Researcher: This site on the HTH hxlR-type domain-containing protein mixes aromatic rings, glycines that leave backbone exposed, and acidic side chains. A binder has to cover greasy surface without stranding polar groups away from water.

The target sequence is: MTADQSFLADCRARLAFDLLANTWNAVVIWALRHGPERPGALRERIGGISPKVLTETLRRLEFNGLVDRRAHPGSPPRVDYALTDLGHSLLPAIEAFGTWAFEHGDEVMAAQERASGD

The starting 64-residue minibinder is: NARRKLRFLRRLLRWYLRTKSPKALAILMFFYQKFMGEEADDPEFQKRAEEIKEEAEKVAAAQQ

In silico complex, binder last:
């Protein structure tokens, strides 16, 4: 961790925006809102996500400290994923963005049509 | 309002079906989950939303 408070704040804000720019990140975080899940259960709950995309998404969320990968002993070993405290802290922001998009989606589409000349 | 939520999901489905965009699919699935939670006590909503999800999943599987 660097000691430059101004630069660190900017990097942290950028990370949050980069996270939201990848929609599957938000989908997976949202799917984990109620507790740990195995990858197979996540794929079924989310729907439409390929195994490769789910694996890549979970790796990125783990790298960013938003989920924990938990290996449980056994034969075969069992793995699940859970939100960290940091991951949980994003849920209100994700929910607010989704609510805004639902409530104002038609207005955004109308503006896009004007800009594109449709 | 459950009817408005279903219209929104159908609109997202229509965009996904036209574009096959992975982003459109992710957005659809996000709102599916969100609205299923909000309308947990509405069996008619549950049934219709699940039909939308299943249609999207069939198309997504065909893209493999």
């Amino acid at each position: 961790m660097t000691a430059d408070q101004s630069f660190l704040a900017d990097c942290r804000a950028r990370l949050a925006f980069d996270l939201l720019a990848n929609t599957w990140n938000a989908v997976v975080i949202w799917a984990l809102r109620h507790g740990p899940e195995r990858p197979g259960a996540l794929r079924e709950r989310i729907g439409g996500i390929s195994p490769k995309v789910l694996t890549e998404t979970l790796r990125r969320l783990e790298f960013n400290g938003l989920v924990d990968r938990r290996a449980h002993p056994g034969s075969p070993p069992r793995v699940d994923y859970a939100l960290t405290d940091l991951g949980h802290s994003l849920l209100p922001a994700i929910e607010a963005f989704g609510t805004w998009a639902f409530e104002h989606g038609d207005e955004v589409m109308a503006a896009q049509e004007r800009a594109s000349g449709d | 309002n459950a009817r408005r939520k279903l219209r929104f999901l159908r609109r997202l489905l229509r965009w996904y079906l036209r574009t096959k965009s992975p982003k459109a699919l992710a957005i659809l699935m996000f709102f599916y989950q969100k609205f299923m939670g909000e309308e947990a006590d509405d069996p008619e909503f549950q049934k219709r939303a699940e039909e939308i999800k299943e249609e999207a999943e069939k198309v997504a599987a065909a893209q493999q």

Modeller: All structures and binding effects here are computational predictions, not experimental measurements.

Researcher: What do Arg4Tyr and Phe8Ile do in the binder's first helix?

Modeller: They bring a large predicted loss against the start. Arg4 lies against target Phe102 and hydrogen-bonds to its backbone and that of Glu103, while binder Phe8 also meets Phe102. The variant cannot be placed reliably, so its contacts offer no explanation.

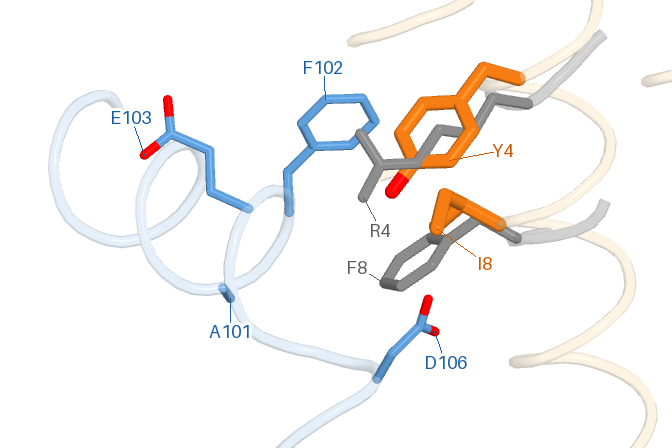
Arg4Tyr and Phe8Ile near target Phe102 and Glu103, with old side chains gray, new ones orange and target residues blue. Only one of the repeated predictions is pictured each time, with dashes for its possible hydrogen bonds; the description keeps to bonds found in a majority of the models.

Researcher: And Phe30Trp, in the second helix?

Modeller: It is predicted to be tolerated, with no real change, so the start remains the current lead. Both rings contact target Val27, Trp30, Ile94 and Gly98, and the indole also reaches Glu95. There seems to be room for a larger ring, but no reward.

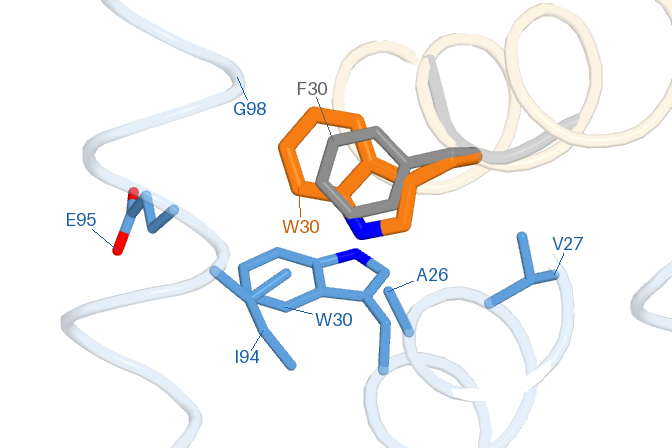
Phe30Trp among target Val27, Trp30, Ile94, Glu95 and Gly98.

Researcher: What about Lys5Ile with Ala26Leu?

Modeller: That design comes out behind in the prediction. Position 5 still touches target Phe102, and Leu26 adds target Val27 to alanine's partners, Thr23 and Trp24. However, binder Arg4 loses its backbone hydrogen bonds, which may outweigh the added nonpolar contact. Neither substitution can be blamed alone.

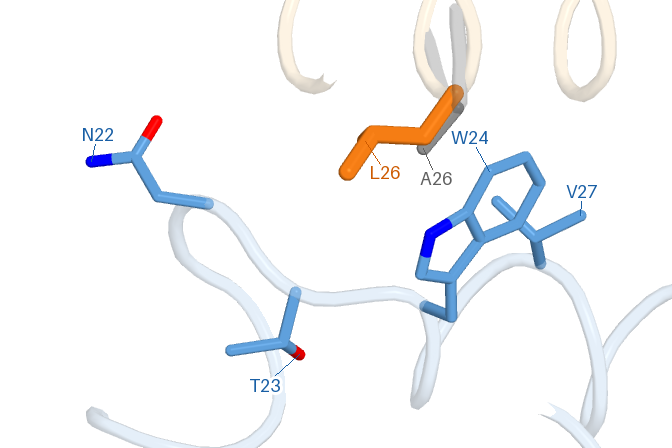
Ala26Leu beside target Thr23, Trp24 and Val27.

Researcher: How does Gln33Leu fare in the second helix?

Modeller: It gives a large predicted gain and becomes the current lead. Glutamine rests against target Trp30 and Ala31, whereas leucine meets Ala31 and Ile46. This nonpolar patch probably favors a hydrocarbon over an amide that must shed water without finding a hydrogen-bond partner.

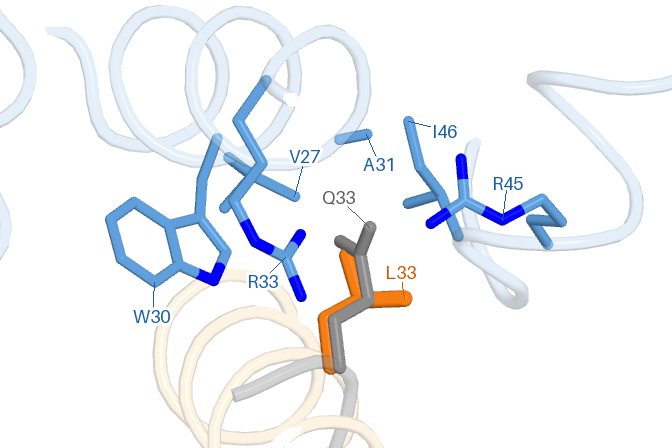
Gln33Leu with target Trp30, Ala31 and Ile46.

Researcher: With Leu33 carried forward, what does Lys53Leu do in the third helix?

Modeller: It is predicted to be severely damaging. Lysine donates a hydrogen bond to the backbone of target Glu44. Leucine has no side-chain donor and makes no lasting contact, so this edge of the interface probably loses an anchor.

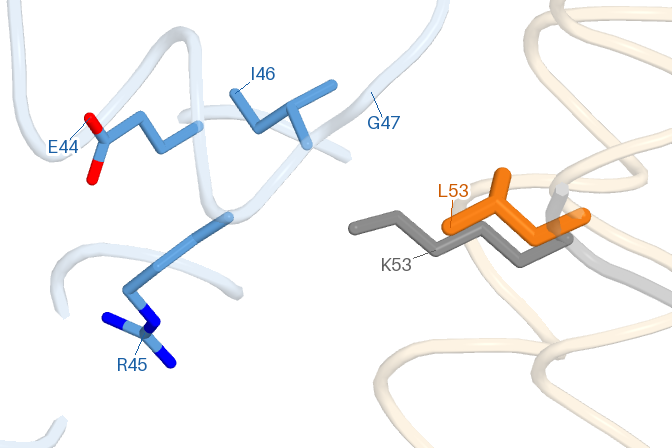
Lys53Leu near target Glu44 and Arg45.

Researcher: And Phe8His together with Lys53Arg?

Modeller: The pair is inferior to the current lead by the score. His8 keeps the contact with target Phe102 but gives up Ala101, and binder Arg4 loses its hydrogen bond to Phe102. Arg53 still bonds to the target's Glu44 backbone. Either substitution could contribute.

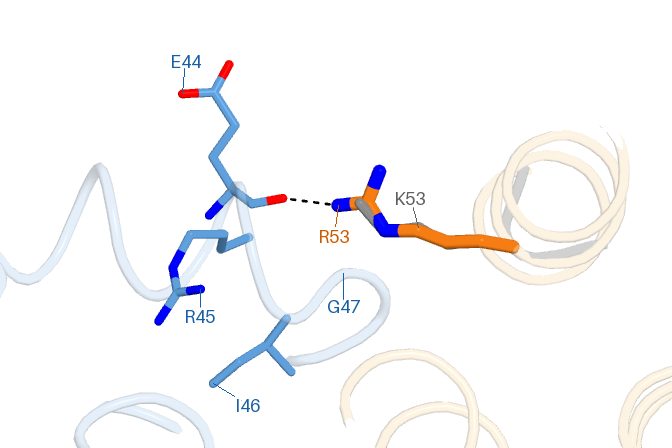
Lys53Arg beside target Glu44 and Arg45.

Researcher: What happens with Trp15Arg in the first helix and Ile27Thr in the second?

Modeller: This design comes out ahead in the prediction, and both substitutions enter the current lead. Neither old residue engages the target consistently. Arg15 lies along target Met109 and hydrogen-bonds to Gln112, while Thr27 only grazes target Thr23. Arginine's long stem and polar tip plausibly suit that mixed surface, though this comparison cannot divide the credit.

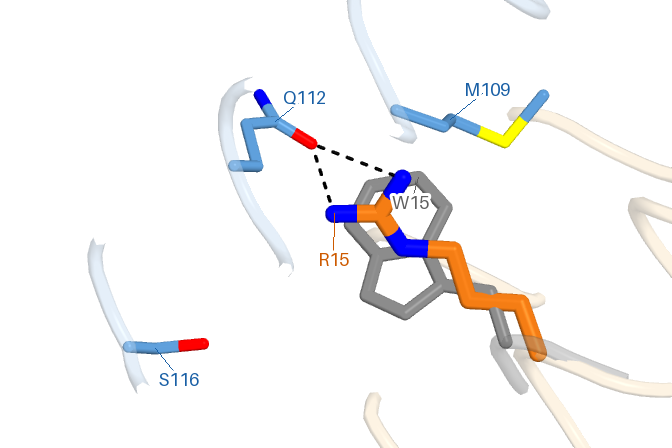
Trp15Arg near target Met109 and Gln112.

Researcher: What about Phe31Val and Phe35Ala, both in the second helix?

Modeller: Together they give a predicted loss. Phe31 spans target Gly98, Ala101 and Phe102, but valine reaches only Phe102, which position 35 touches before and after. Binder Leu33 also loses contact with target Ala31. The smaller side chains probably cover the target helix less completely.

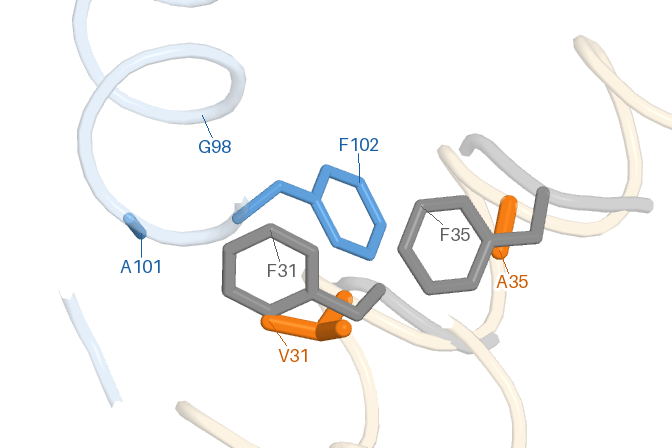
Phe31Val and Phe35Ala facing target Gly98, Ala101 and Phe102.

Researcher: And Phe31Met with Ala40Pro and Glu54Lys?

Modeller: The combination is predicted to be advantageous and becomes the current lead. Met31 keeps target Gly98 and Phe102, while contact with Ala101 passes to binder Phe8. Binder Lys34 gains contact with target Glu95 and a hydrogen bond to Thr99. Flexible methionine may let its neighbors settle. Positions 40, in a loop, and 54, in the third helix, have no persistent target contact before or after, but could act through the fold or overall charge.

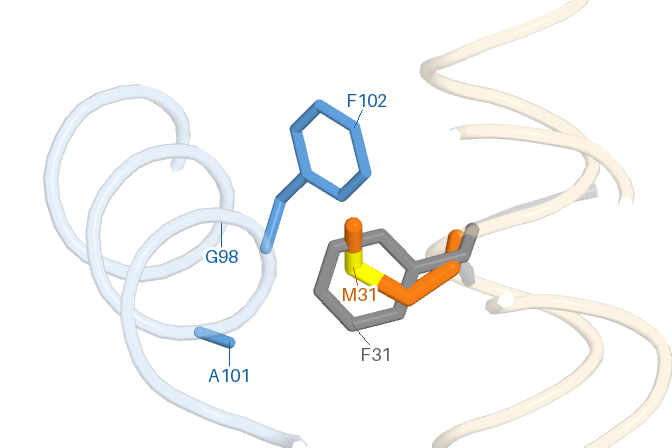
Phe31Met beside target Gly98, Ala101 and Phe102.

Researcher: What does Lys53Arg do alone on that background?

Modeller: It comes out behind in the prediction. Lys53 now hydrogen-bonds to the backbones of target Glu44 and Arg45, and arginine retains only Glu44. Since the charge is unchanged, lysine's compact tip seems to fit these carbonyls better than a broad guanidinium.

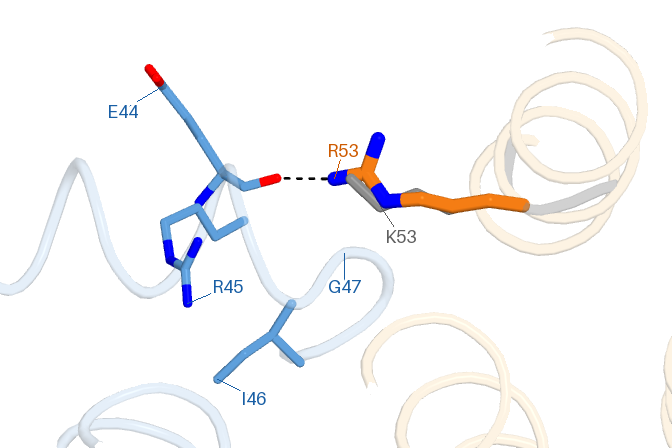
Lys53Arg with target Glu44, Arg45, Ile46 and Gly47.

Researcher: How about Arg15Ala?

Modeller: That is a predicted loss. Alanine reaches neither target Met109 nor Gln112, and binder Leu12 also loses Met109. This supports a contribution from the arginine side chain itself.

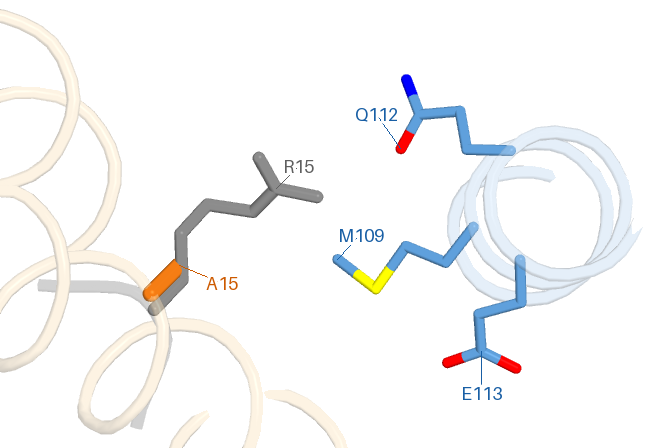
Arg15Ala near target Met109, Gln112 and Glu113.

Researcher: And Lys34Leu, in the second helix?

Modeller: By the score, it is inferior. Leucine preserves the contacts with target Trp30 and Gly98 but gives up Glu95 and the hydrogen bond to Thr99. Binder Glu38 also ends up near Glu95, so lysine may both supply a donor and offset repulsion between these acids.

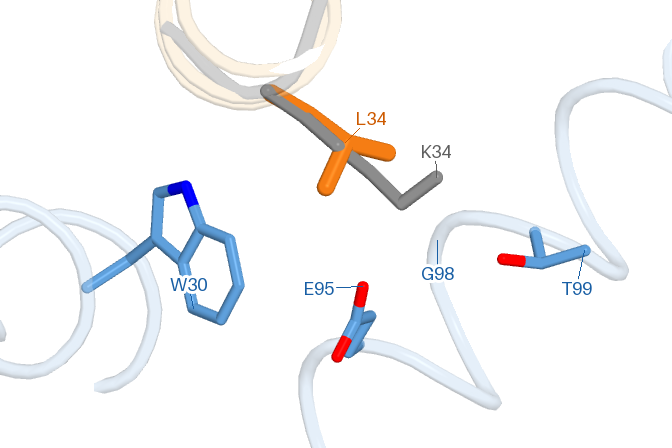
Lys34Leu among target Trp30, Glu95, Gly98 and Thr99.

Researcher: What follows from Phe8Leu with Tyr32Val?

Modeller: The design falls far behind in the prediction. In the current lead, Phe8 covers target Ala101, Phe102, Gly105 and Met109, whereas leucine meets only Phe102. Tyr32 brushes target Arg45, and valine loses that touch. Reduced coverage at position 8 is a likely cause, though position 32 may matter too.

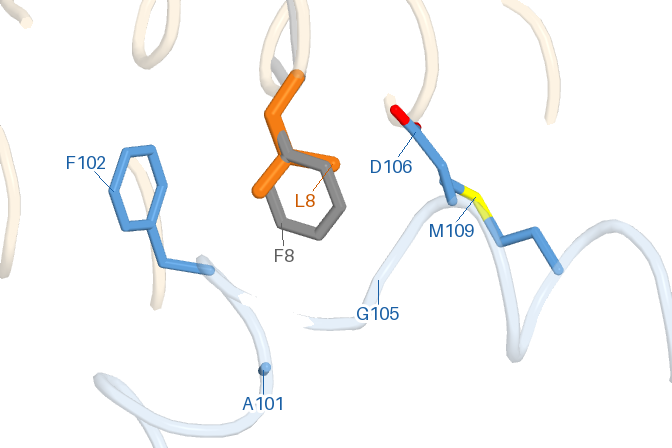
Phe8Leu facing target Ala101, Phe102, Gly105 and Met109.

Researcher: And Phe8Asp by itself?

Modeller: The predicted loss is large. Of the ring's partners, aspartate retains only target Phe102, and binder Arg4 and Lys5 both lose hold of that residue. A short carboxylate is costly to bury and probably a poor match for a nonpolar patch beside target Asp106.

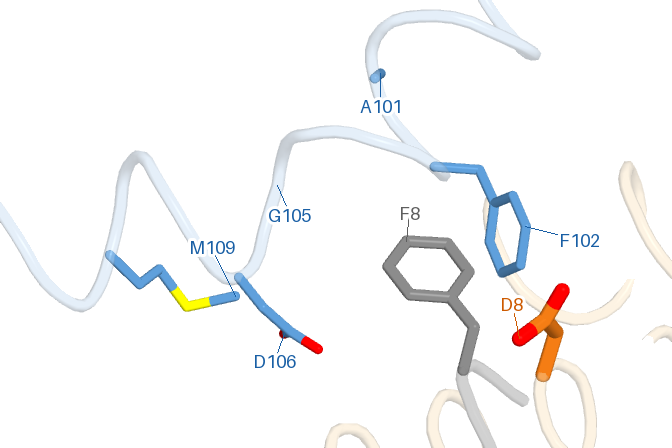
Phe8Asp near target Phe102, Gly105, Asp106 and Met109.

Researcher: What does Arg15Phe do?

Modeller: It is predicted to be damaging. Phenylalanine keeps neither the contact with target Met109 nor the hydrogen bond to Gln112, and binder Leu12 again parts from Met109. As with the original tryptophan, bulk alone seems insufficient here.

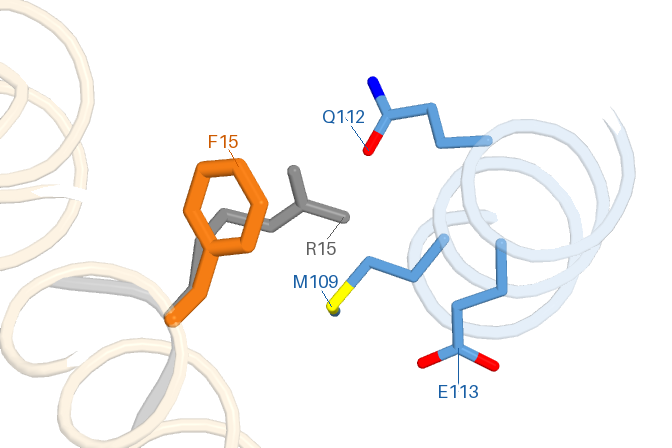
Arg15Phe beside target Met109, Gln112 and Glu113.

Researcher: How do Phe8Val, Arg15Ala and Met31Glu fare together?

Modeller: They are far inferior by the score. Val8 touches only target Phe102, Ala15 disengages, and Glu31 merely skims the surface methionine covers at target Gly98 and Phe102. Binder Arg11 also loses its salt bridge to target Glu113. Thinner packing along this helix probably explains the result, with each substitution's share unknown.

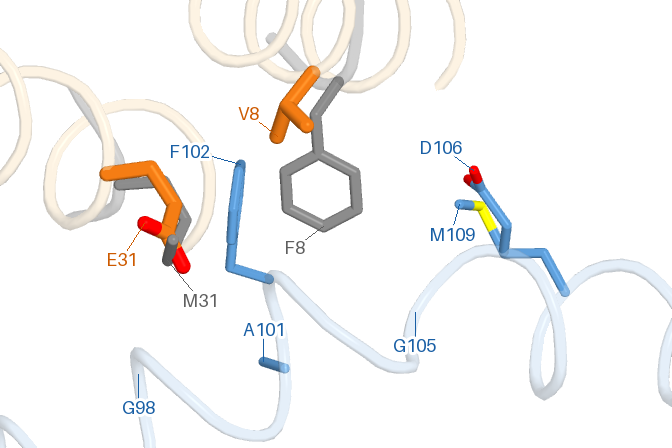
Phe8Val and Met31Glu along target Gly98, Ala101, Phe102 and Met109.

Researcher: What about Leu17Lys in the first helix with Met29Arg in the second?

Modeller: That pair brings a large predicted loss. Position 17 has no stable target contact either way. Arg29 keeps methionine's contacts with target Trp24, Ile46 and Gly47 and adds hydrogen bonds to the Ile46 and Gly47 backbone, while binder Lys53 loses its bond to target Arg45. Burying a charge may cost more than the new bonds repay, but the contacts do not settle the cause.

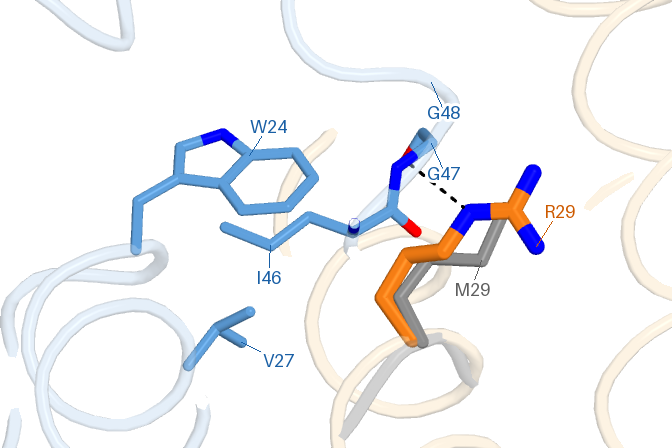
Met29Arg among target Trp24, Ile46 and Gly47.

Researcher: Which design is best overall?

Modeller: The one carrying Trp15Arg, Ile27Thr, Phe31Met, Gln33Leu, Ala40Pro and Glu54Lys, which comes out far ahead of the start in the prediction, with a confidently modelled interface.

Its sequence is: NARRKLRFLRRLLRRYLRTKSPKALATLMFMYLKFMGEEPDDPEFQKRAEEIKKEAEKVAAAQQ

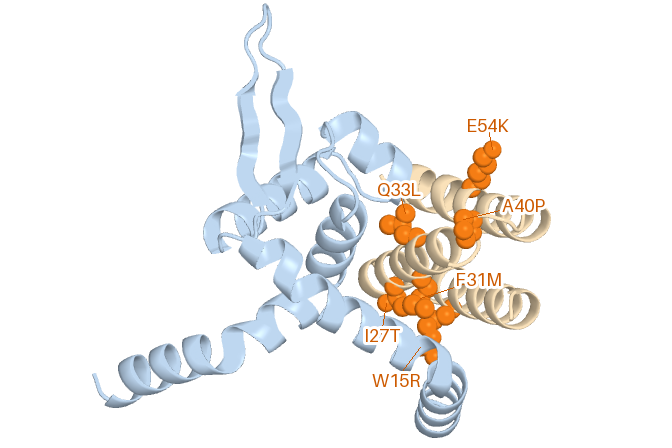
The whole final complex, with the target pale blue, the binder pale orange and side chains that differ from the start as orange spheres.

Researcher: What does this target want from a binder?

Modeller: The predictions favor a nonpolar center. That means a broad ring at binder position 8 against target Phe102 and its neighbors, phenylalanine or tryptophan at binder position 30, and Leu33 against target Ala31 and Ile46. Binder Met29, Met31 and Phe35 extend this surface, though their substitutions are never seen in isolation.

Around it, they favor long, positively charged side chains with specific partners: binder Arg4 with target Phe102 and Glu103, Arg11 with target Asp106 and Glu113, Arg15 with target Met109 and Gln112, Lys34 with target Glu95 and Thr99, and Lys53 with the target backbone at Glu44 and Arg45.

They disfavor shrinking or charging binder position 8, making positions 15, 34 or 53 nonpolar, and even exchanging Lys53 for arginine. Charges at binder positions 29 and 31 also look unfavorable, although that evidence comes only from combined substitutions.